Mutations in a nanobody designed against a phage cupin domain protein

Target, a cupin domain-containing protein from an uncultured Caudovirales phage: MKKYKLSESGDRGWFIGAFDRAVWKTDQFEVAYMFNPKGDISPKHLHKVAKELSLIVSGHVIANGEHFTAGEIFEVMPGEELYCEYLEDTVTVCVKTPSILNDKYYI

Starting nanobody: QVQLVESGGGLVRTGGSLRLSCAASGSIYGKNSMKWYRQAPGLQREWIATIITKRYIDYASSVEGRFTGSRENEETVYLYLNNLEPEDTAVYYCEVSTDGTRRYYWGQGTQVTVSS

Predicted starting complex, target first:
């Protein structure tokens, strides 16, 4: 059994995917654990190729004007714009497929 | 292109304190993760802290309780080194990872020397 620490391994919360610091390397999908403090914003962006699912573990986010709290999931399709406002300290688990570099574009 | 400059290193006696700074410039888009590493002579580079936000900071067990990280903004982080020991002598490096590209940028390092 191997032990890893997300803060040492991974890339800004991403720990599975097609990048050097992944704990589990694969090009089929990426997985992240992310923390956003209350008042944080994810500026408007999109992914051209990957689909992204975001599960709210705890907290409260407004994604594209819609409210999400613990246990709720939002899906962002390729080319779909996303912007987020965090109303509380929020923990999310994110999954993107496929795992591809240079696919995130700020608008 | 991102450039990093570490500063604040120097010679200090055992038990002393220093504040290291890391300033990033250039094209930083979105959110980033800034990490501190150190490399003592003859040893491999050792991870010591990761600073994601002002309130999400984590440490290696070897420095927890003595070193404190902080983040001023997206371009600038600090590392407060307290109760320094000769074993803390090393070149201290800052690393930034840019959002979405997984490119890693390193500074030239700042020397910390702890004397008896």

The site combined target loops, including Lys5 to Arg12 and Phe19 to Arg21, with strand residues such as Glu30, Phe35, Asp40 and Tyr106. All three CDRs and part of the nanobody framework took part in the interface. Numbering is sequential along each chain. All structures and outcomes were computed from models of the interface, not measured. Each variant was made from, and compared with, the best design so far, termed the baseline.

Variant 1. In CDR2, Ile52 lay against target Arg12. The mutation p.Ile52Asn was evaluated for its effect on binding, and the predicted call was strongly unfavorable. The complex could not be modelled reliably. A polar amide was probably a poor substitute for a hydrocarbon beside the arginine's aliphatic stem. The baseline was unchanged.

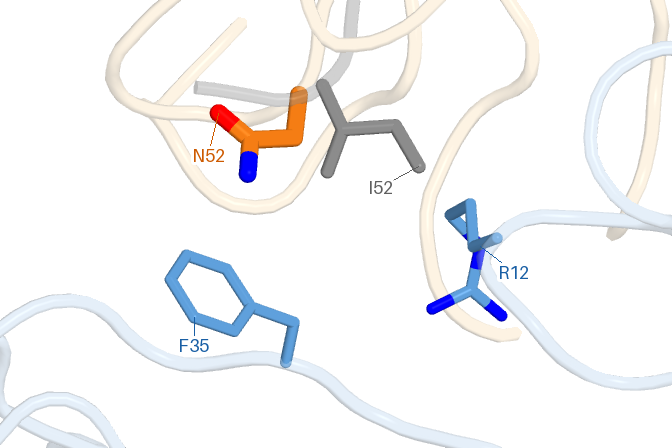
p.Ile52Asn near target Arg12 and Phe35, with the old side chain gray, the new one orange and target residues blue, as in every close-up. Each close-up shows one of several predicted models, with close polar atoms joined by dashes; only those that persist from model to model count as bonds in the text.

Variant 2. Gly30 in CDR1 only grazed target Tyr106. When p.Gly30Phe was made, predicted binding stayed about level. The new ring rested on target Pro43, so there was room for bulk, but the contact brought no evident benefit. Gly30 was retained.

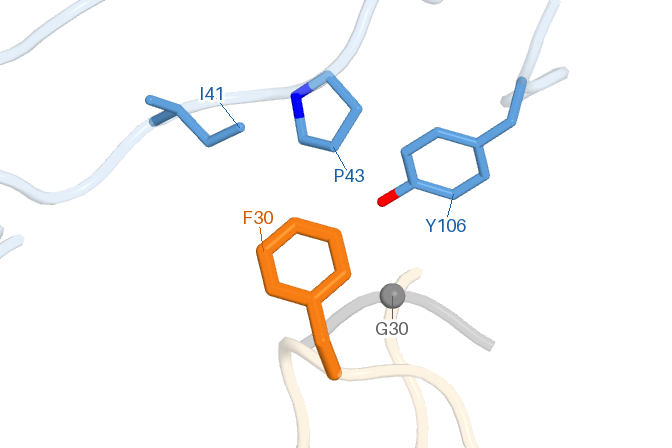
p.Gly30Phe with target Ile41, Pro43 and Tyr106, the old binder laid onto the new pose.

Variant 3. Arg55 in CDR2 lay against target Pro37 and formed a salt bridge with target Asp89. The p.Arg55Asn variant's predicted affinity was lower than the baseline's. Asn55 made no lasting target contact, presumably lacking both the reach and the charge, and the backbone hydrogen bond from binder Gly100 to target Asn102 also disappeared. The mutation was discarded.

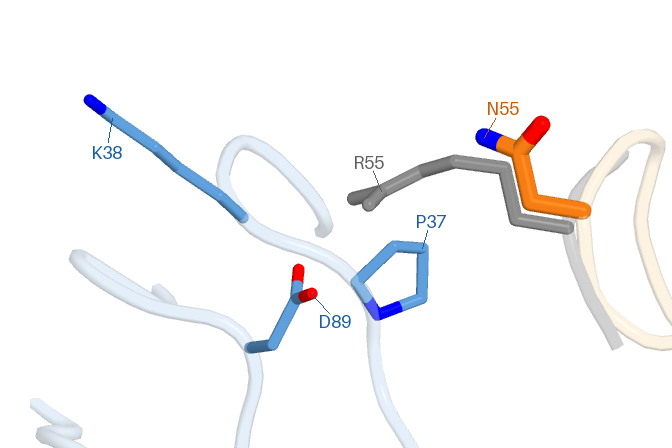
p.Arg55Asn with target Pro37, Lys38 and Asp89.

Variant 4. The combination p.Tyr56Arg/p.Asp99Tyr/p.Tyr104Asp altered CDR2 and CDR3. Tyr56 had rested on target Phe35, Asp99 had paired with target Lys104 and hydrogen-bonded to Tyr106, and binder Tyr104 had lain against target Asp11 and Arg21, hydrogen-bonding to the former. Versus the baseline, the variant was predicted to bind far worse. No dependable pose emerged. Removing a salt bridge and placing an acid near target Asp11 were plausible causes, although neither was isolated. None of the mutations was kept.

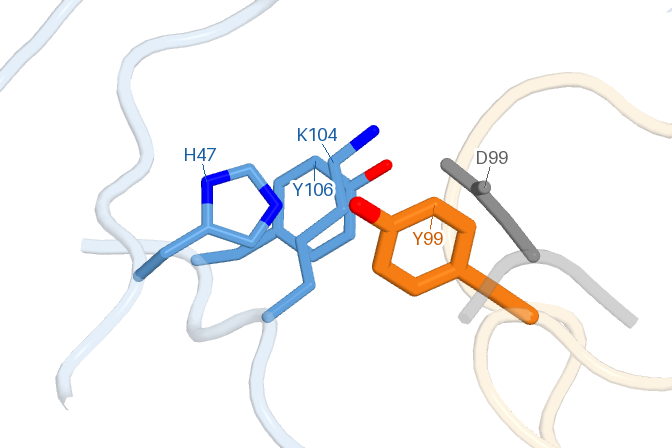
p.Asp99Tyr with target His47, Lys104 and Tyr106, the variant laid onto the earlier design's pose.

Variant 5. In CDR1, Tyr29 brushed target Tyr106, while Lys31 bridged to target Asp40, hydrogen-bonded to the Ile41 backbone and lay against the like-charged Arg12. In CDR2, Tyr56 contacted target Phe35. The set p.Tyr29Ile/p.Lys31Thr/p.Tyr56Asn was evaluated, and the predicted effect on binding was unfavorable. Ile29 settled against target Tyr106 and Asn56 still met Phe35, but Thr31 kept only the Arg12 contact. Loss of the lysine's polar bonds was a likely, though unseparated, cause. The baseline stood.

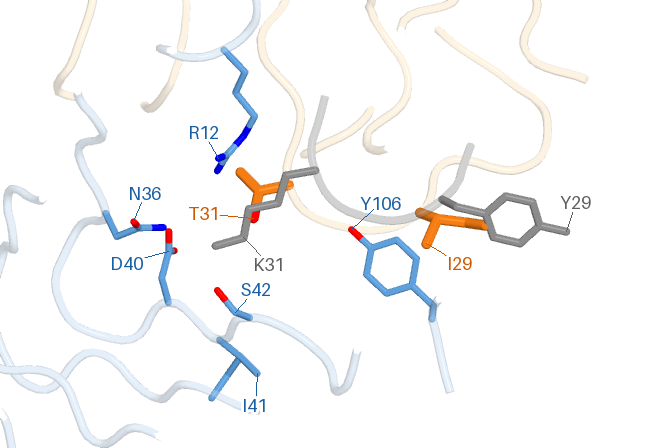
p.Lys31Thr and p.Tyr29Ile with target Arg12, Asn36, Asp40, Ile41, Ser42 and Tyr106.

Variant 6. The next set was p.Arg55Lys/p.Gly100Val/p.Tyr104Trp. Arg55 had engaged target Pro37 and Asp89, Gly100 in CDR3 had shared a backbone hydrogen bond with target Asn102, and Tyr104 had contacted target Asp11 and Arg21. With these mutations, predicted binding went up. Lys55 preserved the arginine's interactions, and Trp104 covered the same target residues without the hydrogen bond. Val100 gave up the backbone bond but, along with binder Asp99, now pressed against target Tyr106. That added packing may have helped, although no single mutation could be credited. This variant became the baseline.

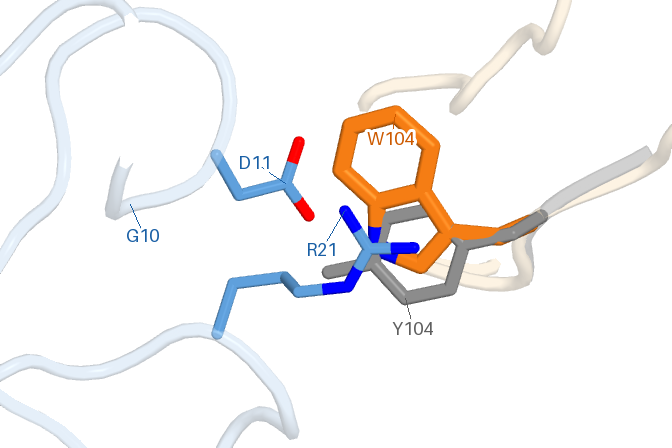
p.Tyr104Trp with target Gly10, Asp11 and Arg21.

Variant 7. The mutation p.Ile52Leu reshaped the side chain lying against target Arg12. Its modelled affinity was about the same as the baseline's. Leu52 kept the contact, while target Arg12 drew away from binder Lys31 and closer to binder Arg102. Either branched hydrocarbon apparently suited the position, and Ile52 stayed.

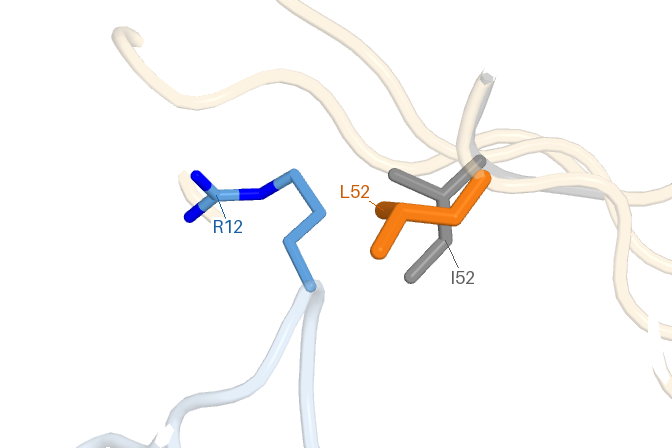
p.Ile52Leu with target Arg12.

Variant 8. The same contact between Ile52 and target Arg12 was probed by p.Ile52His. Versus the baseline, this variant was predicted to bind worse. His52 held no consistent target contact, and framework Trp47 lost its packing against target Lys5. Taken with the asparagine and leucine results, this suggested a preference for an aliphatic side chain over a polar one. The mutation was dropped.

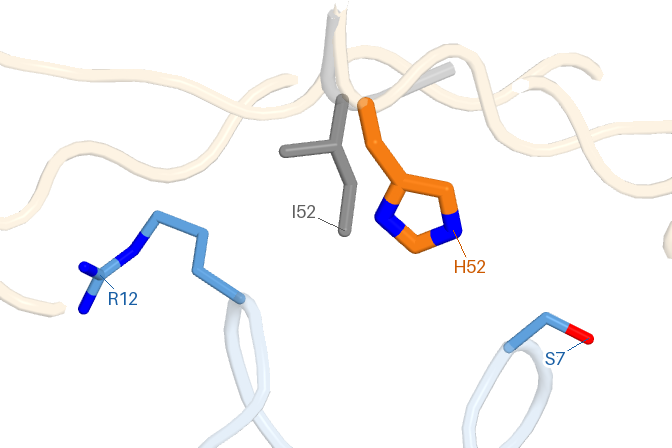
p.Ile52His with target Ser7 and Arg12.

Variant 9. Trp104 in CDR3 covered target Asp11 and Arg21. The mutation p.Trp104Ile was evaluated, and the predicted effect on binding was favorable. Ile104 touched only target Arg21, and binder Lys31 moved off the like-charged target Arg12. A compact hydrophobic group may have fitted the Arg21 stem more comfortably, but the contacts did not clearly explain the gain. Ile104 was carried forward.

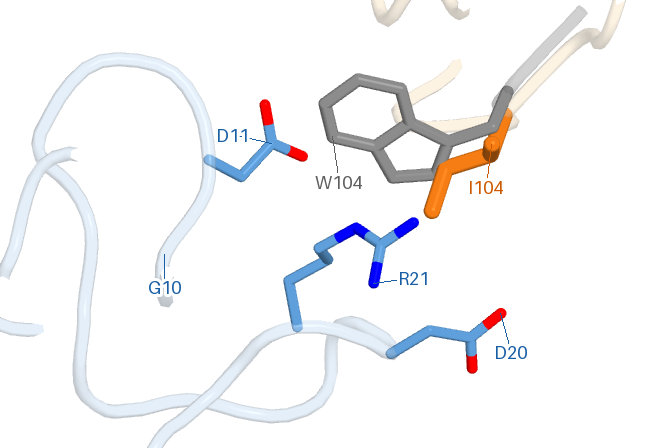
p.Trp104Ile with target Gly10, Asp11, Asp20 and Arg21.

Variant 10. Lys31 still bonded to target Asp40 and the Ile41 backbone. When p.Lys31Thr was made alone, predicted binding went down. Thr31 merely skimmed target Arg12, and the salt bridge from binder Lys55 to target Asp89 was also lost. New contacts from binder Val100 to target Asn102 and binder Arg102 to target Trp14 did not compensate. A long, positive side chain seemed necessary to reach Asp40, consistent with variant 5. Lys31 was retained.

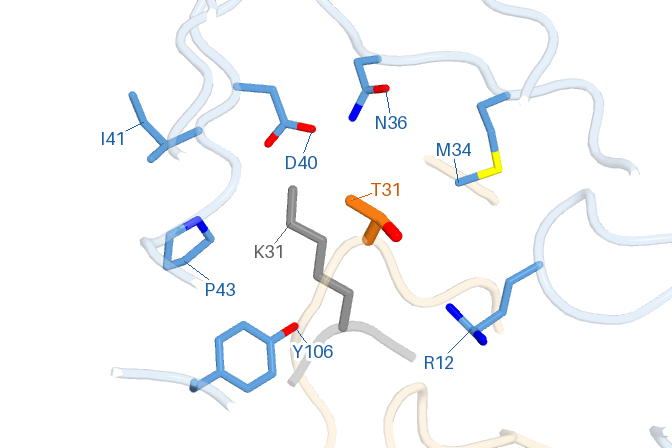
p.Lys31Thr with target Arg12, Met34, Asn36, Asp40, Ile41, Pro43 and Tyr106.

Variant 11. Arg102 in CDR3 formed salt bridges with target Asp11 and Glu30 and lay against Phe19 and Leu101, close to the like-charged Lys96. The p.Arg102Gln variant's predicted affinity was far below the baseline's. Its position on the target was left uncertain. Glutamine could donate hydrogen bonds but, being shorter and neutral, probably could not satisfy the acidic pair. It was not adopted.

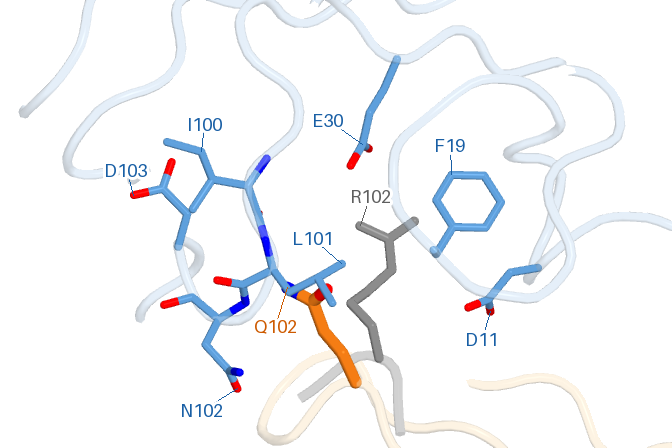
p.Arg102Gln with target Asp11, Phe19, Glu30 and Ile100 to Asp103, the variant laid onto the earlier design's pose.

Variant 12. In p.Gly30Val/p.Asn32Ser/p.Asp58Met, the original CDR1 residues had only glancing contacts, Gly30 with target Tyr106 and Asn32 with target Arg12. Asp58 in CDR2 had a salt bridge to target Lys5 and a hydrogen bond to Ser7. Versus the baseline, the variant was predicted to bind far worse. Val30 found no stable partner, Ser32 remained marginal, and Met58 touched target Ser7 without either polar bond. Binder Lys35, Trp47 and Thr50 also lost contacts with that target loop. Removal of the carboxylate was the likeliest cause, though the CDR1 mutations may have contributed. All were discarded.

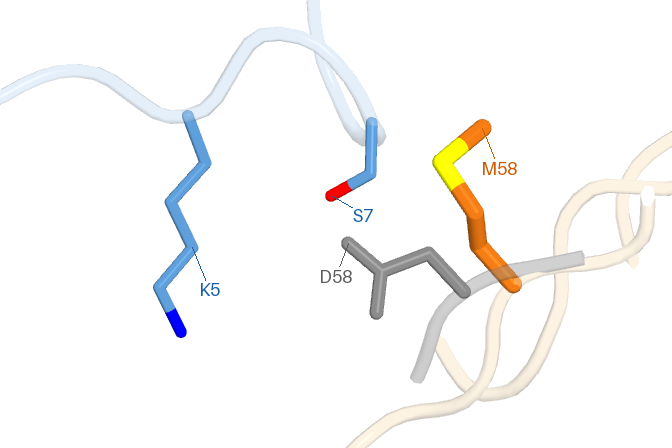
p.Asp58Met with target Lys5 and Ser7.

Variant 13. Ile52 rested on target Arg12, Thr53 lightly touched target Pro37, and Arg102 bridged target Asp11 and Glu30. The set p.Ile52Leu/p.Thr53Ala/p.Arg102Phe was evaluated, and the predicted effect on binding was strongly unfavorable. No trustworthy complex was obtained. Since leucine had been tolerated earlier and glutamine at 102 had not, suspicion fell on the lost arginine, although Ala53 was never tested alone. The baseline was unchanged.

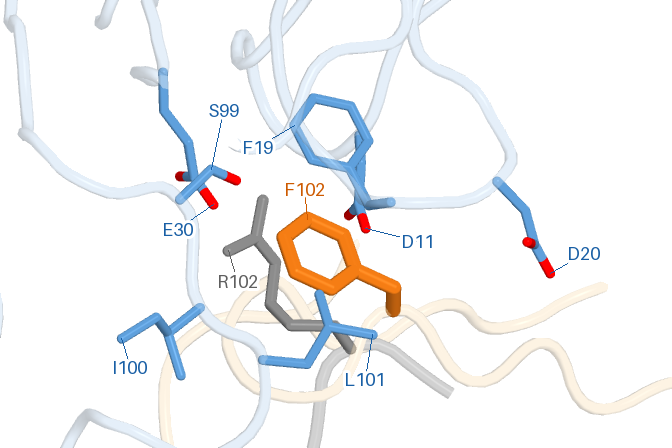
p.Arg102Phe with target Asp11, Phe19, Asp20, Glu30 and Ser99 to Leu101, the variant laid onto the earlier design's pose.

Variant 14. Glu95 in CDR3 formed a salt bridge with target Arg21. When p.Glu95Asp was made, predicted binding rose. Asp95 kept the bridge, while binder Tyr29 gained packing against target Tyr106 and binder Lys31 against target Arg12. The shorter acid may have held the same charge pair with less flexibility or let the nanobody sit closer. This variant became the baseline.

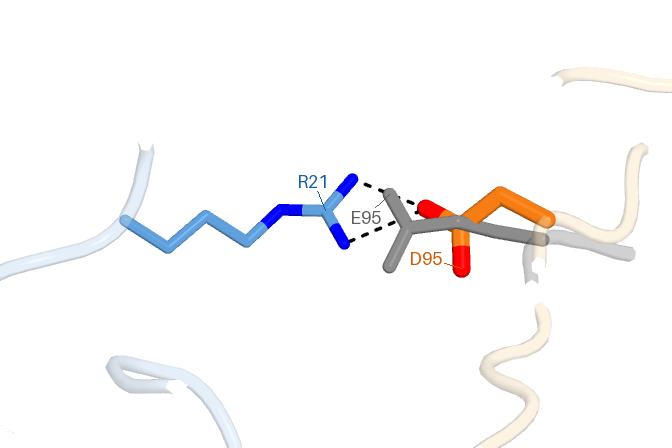
p.Glu95Asp with target Arg21.

Variant 15. The mutation p.Tyr56Ser removed the ring resting on target Phe35. The variant's expected affinity roughly matched the baseline's. Ser56 scarcely reached Phe35, and binder Tyr29 gained a hydrogen bond to the target Tyr106 backbone. Either the aromatic contact contributed little or the new bond offset its loss. Tyr56 was retained.

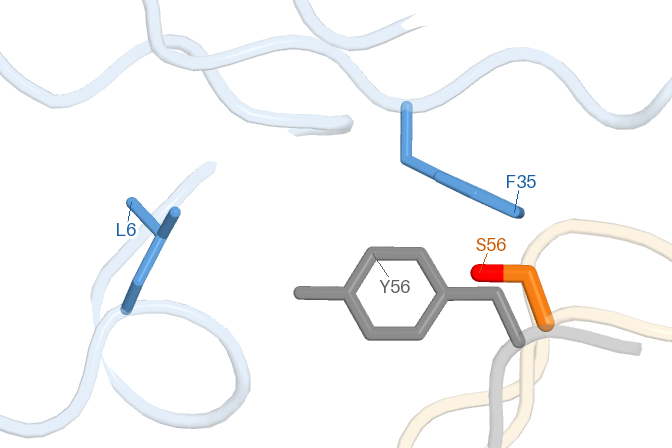
p.Tyr56Ser with target Leu6 and Phe35.

Variant 16. The mutation p.Arg102Trp replaced the side chain that paired with target Asp11 and Glu30 and lay against Phe19 and Leu101. Versus the baseline, it was predicted to bind far worse. The modelling gave no credible arrangement of the two proteins. Every replacement tried here lacked a positive charge, suggesting that hydrophobic bulk could not stand in for the salt bridges. Arg102 stayed.

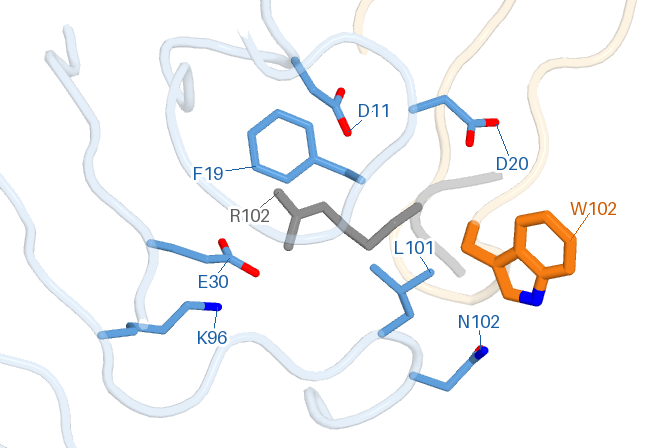
p.Arg102Trp with target Asp11, Phe19, Asp20, Glu30, Lys96, Leu101 and Asn102, the variant laid onto the earlier design's pose.

Variant 17. Asp58 paired with target Lys5 and hydrogen-bonded to target Ser7. The mutation p.Asp58Glu was evaluated, and the predicted effect on binding was unfavorable. Glu58 kept the Ser7 interactions but lost the salt bridge, as methionine had. Binder Ser33 also left target Arg12, while binder Tyr29 gained a hydrogen bond to the target Tyr106 backbone. The extra methylene probably misplaced the carboxylate. The mutation was not kept.

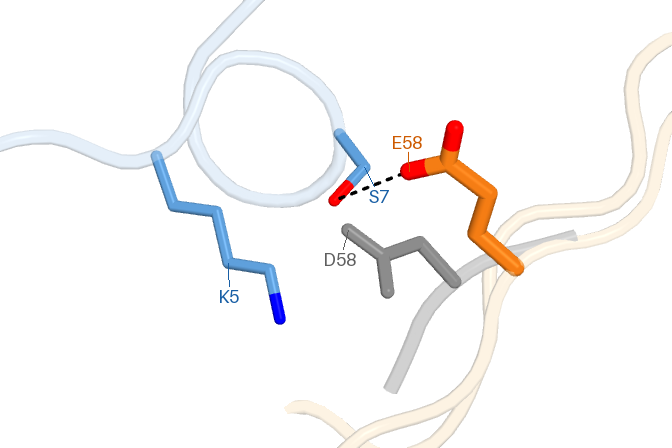
p.Asp58Glu with target Lys5 and Ser7.

The best design overall was variant 14, carrying p.Arg55Lys/p.Glu95Asp/p.Gly100Val/p.Tyr104Ile relative to the start. Its interface was modelled with confidence, and it was predicted to bind far better than the starting nanobody.

Final nanobody: QVQLVESGGGLVRTGGSLRLSCAASGSIYGKNSMKWYRQAPGLQREWIATIITKKYIDYASSVEGRFTGSRENEETVYLYLNNLEPEDTAVYYCDVSTDVTRRIYWGQGTQVTVSS

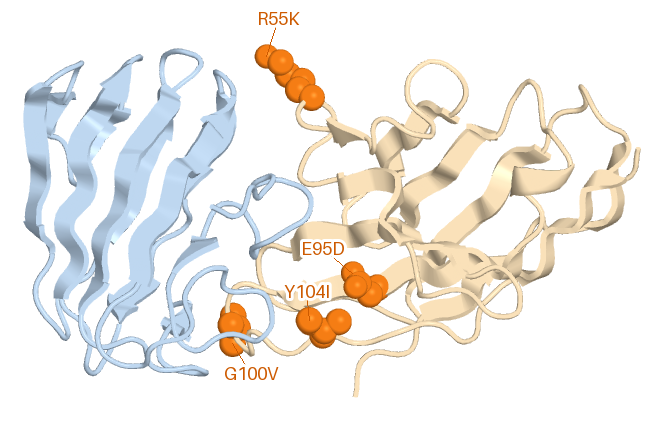
The final complex, with the target pale blue, the binder pale orange and side chains that differ from the start as orange spheres.

Overall, the predictions favored well-placed charges supported by aliphatic packing. The clearest requirement was binder Arg102, set between target Asp11 and Glu30. Lysine was favored at binder position 31, facing target Asp40, and a long basic residue at 55, facing target Asp89. Aspartate was preferred to glutamate at both 58 and 95, opposite target Lys5 and Arg21, respectively. Binder Asp99 paired with target Lys104, although its role was never isolated.

For packing, the models favored isoleucine or leucine at binder position 52, against target Arg12, and isoleucine over tryptophan at 104, against target Arg21. Val100 beside target Tyr106 belonged to a favorable combination, whereas positions 30 and 56 tolerated phenylalanine and serine, respectively, without benefit. The predictions argued against neutral replacements at 31, 55 or 102, polar residues at 52, and lengthening the acid at 58.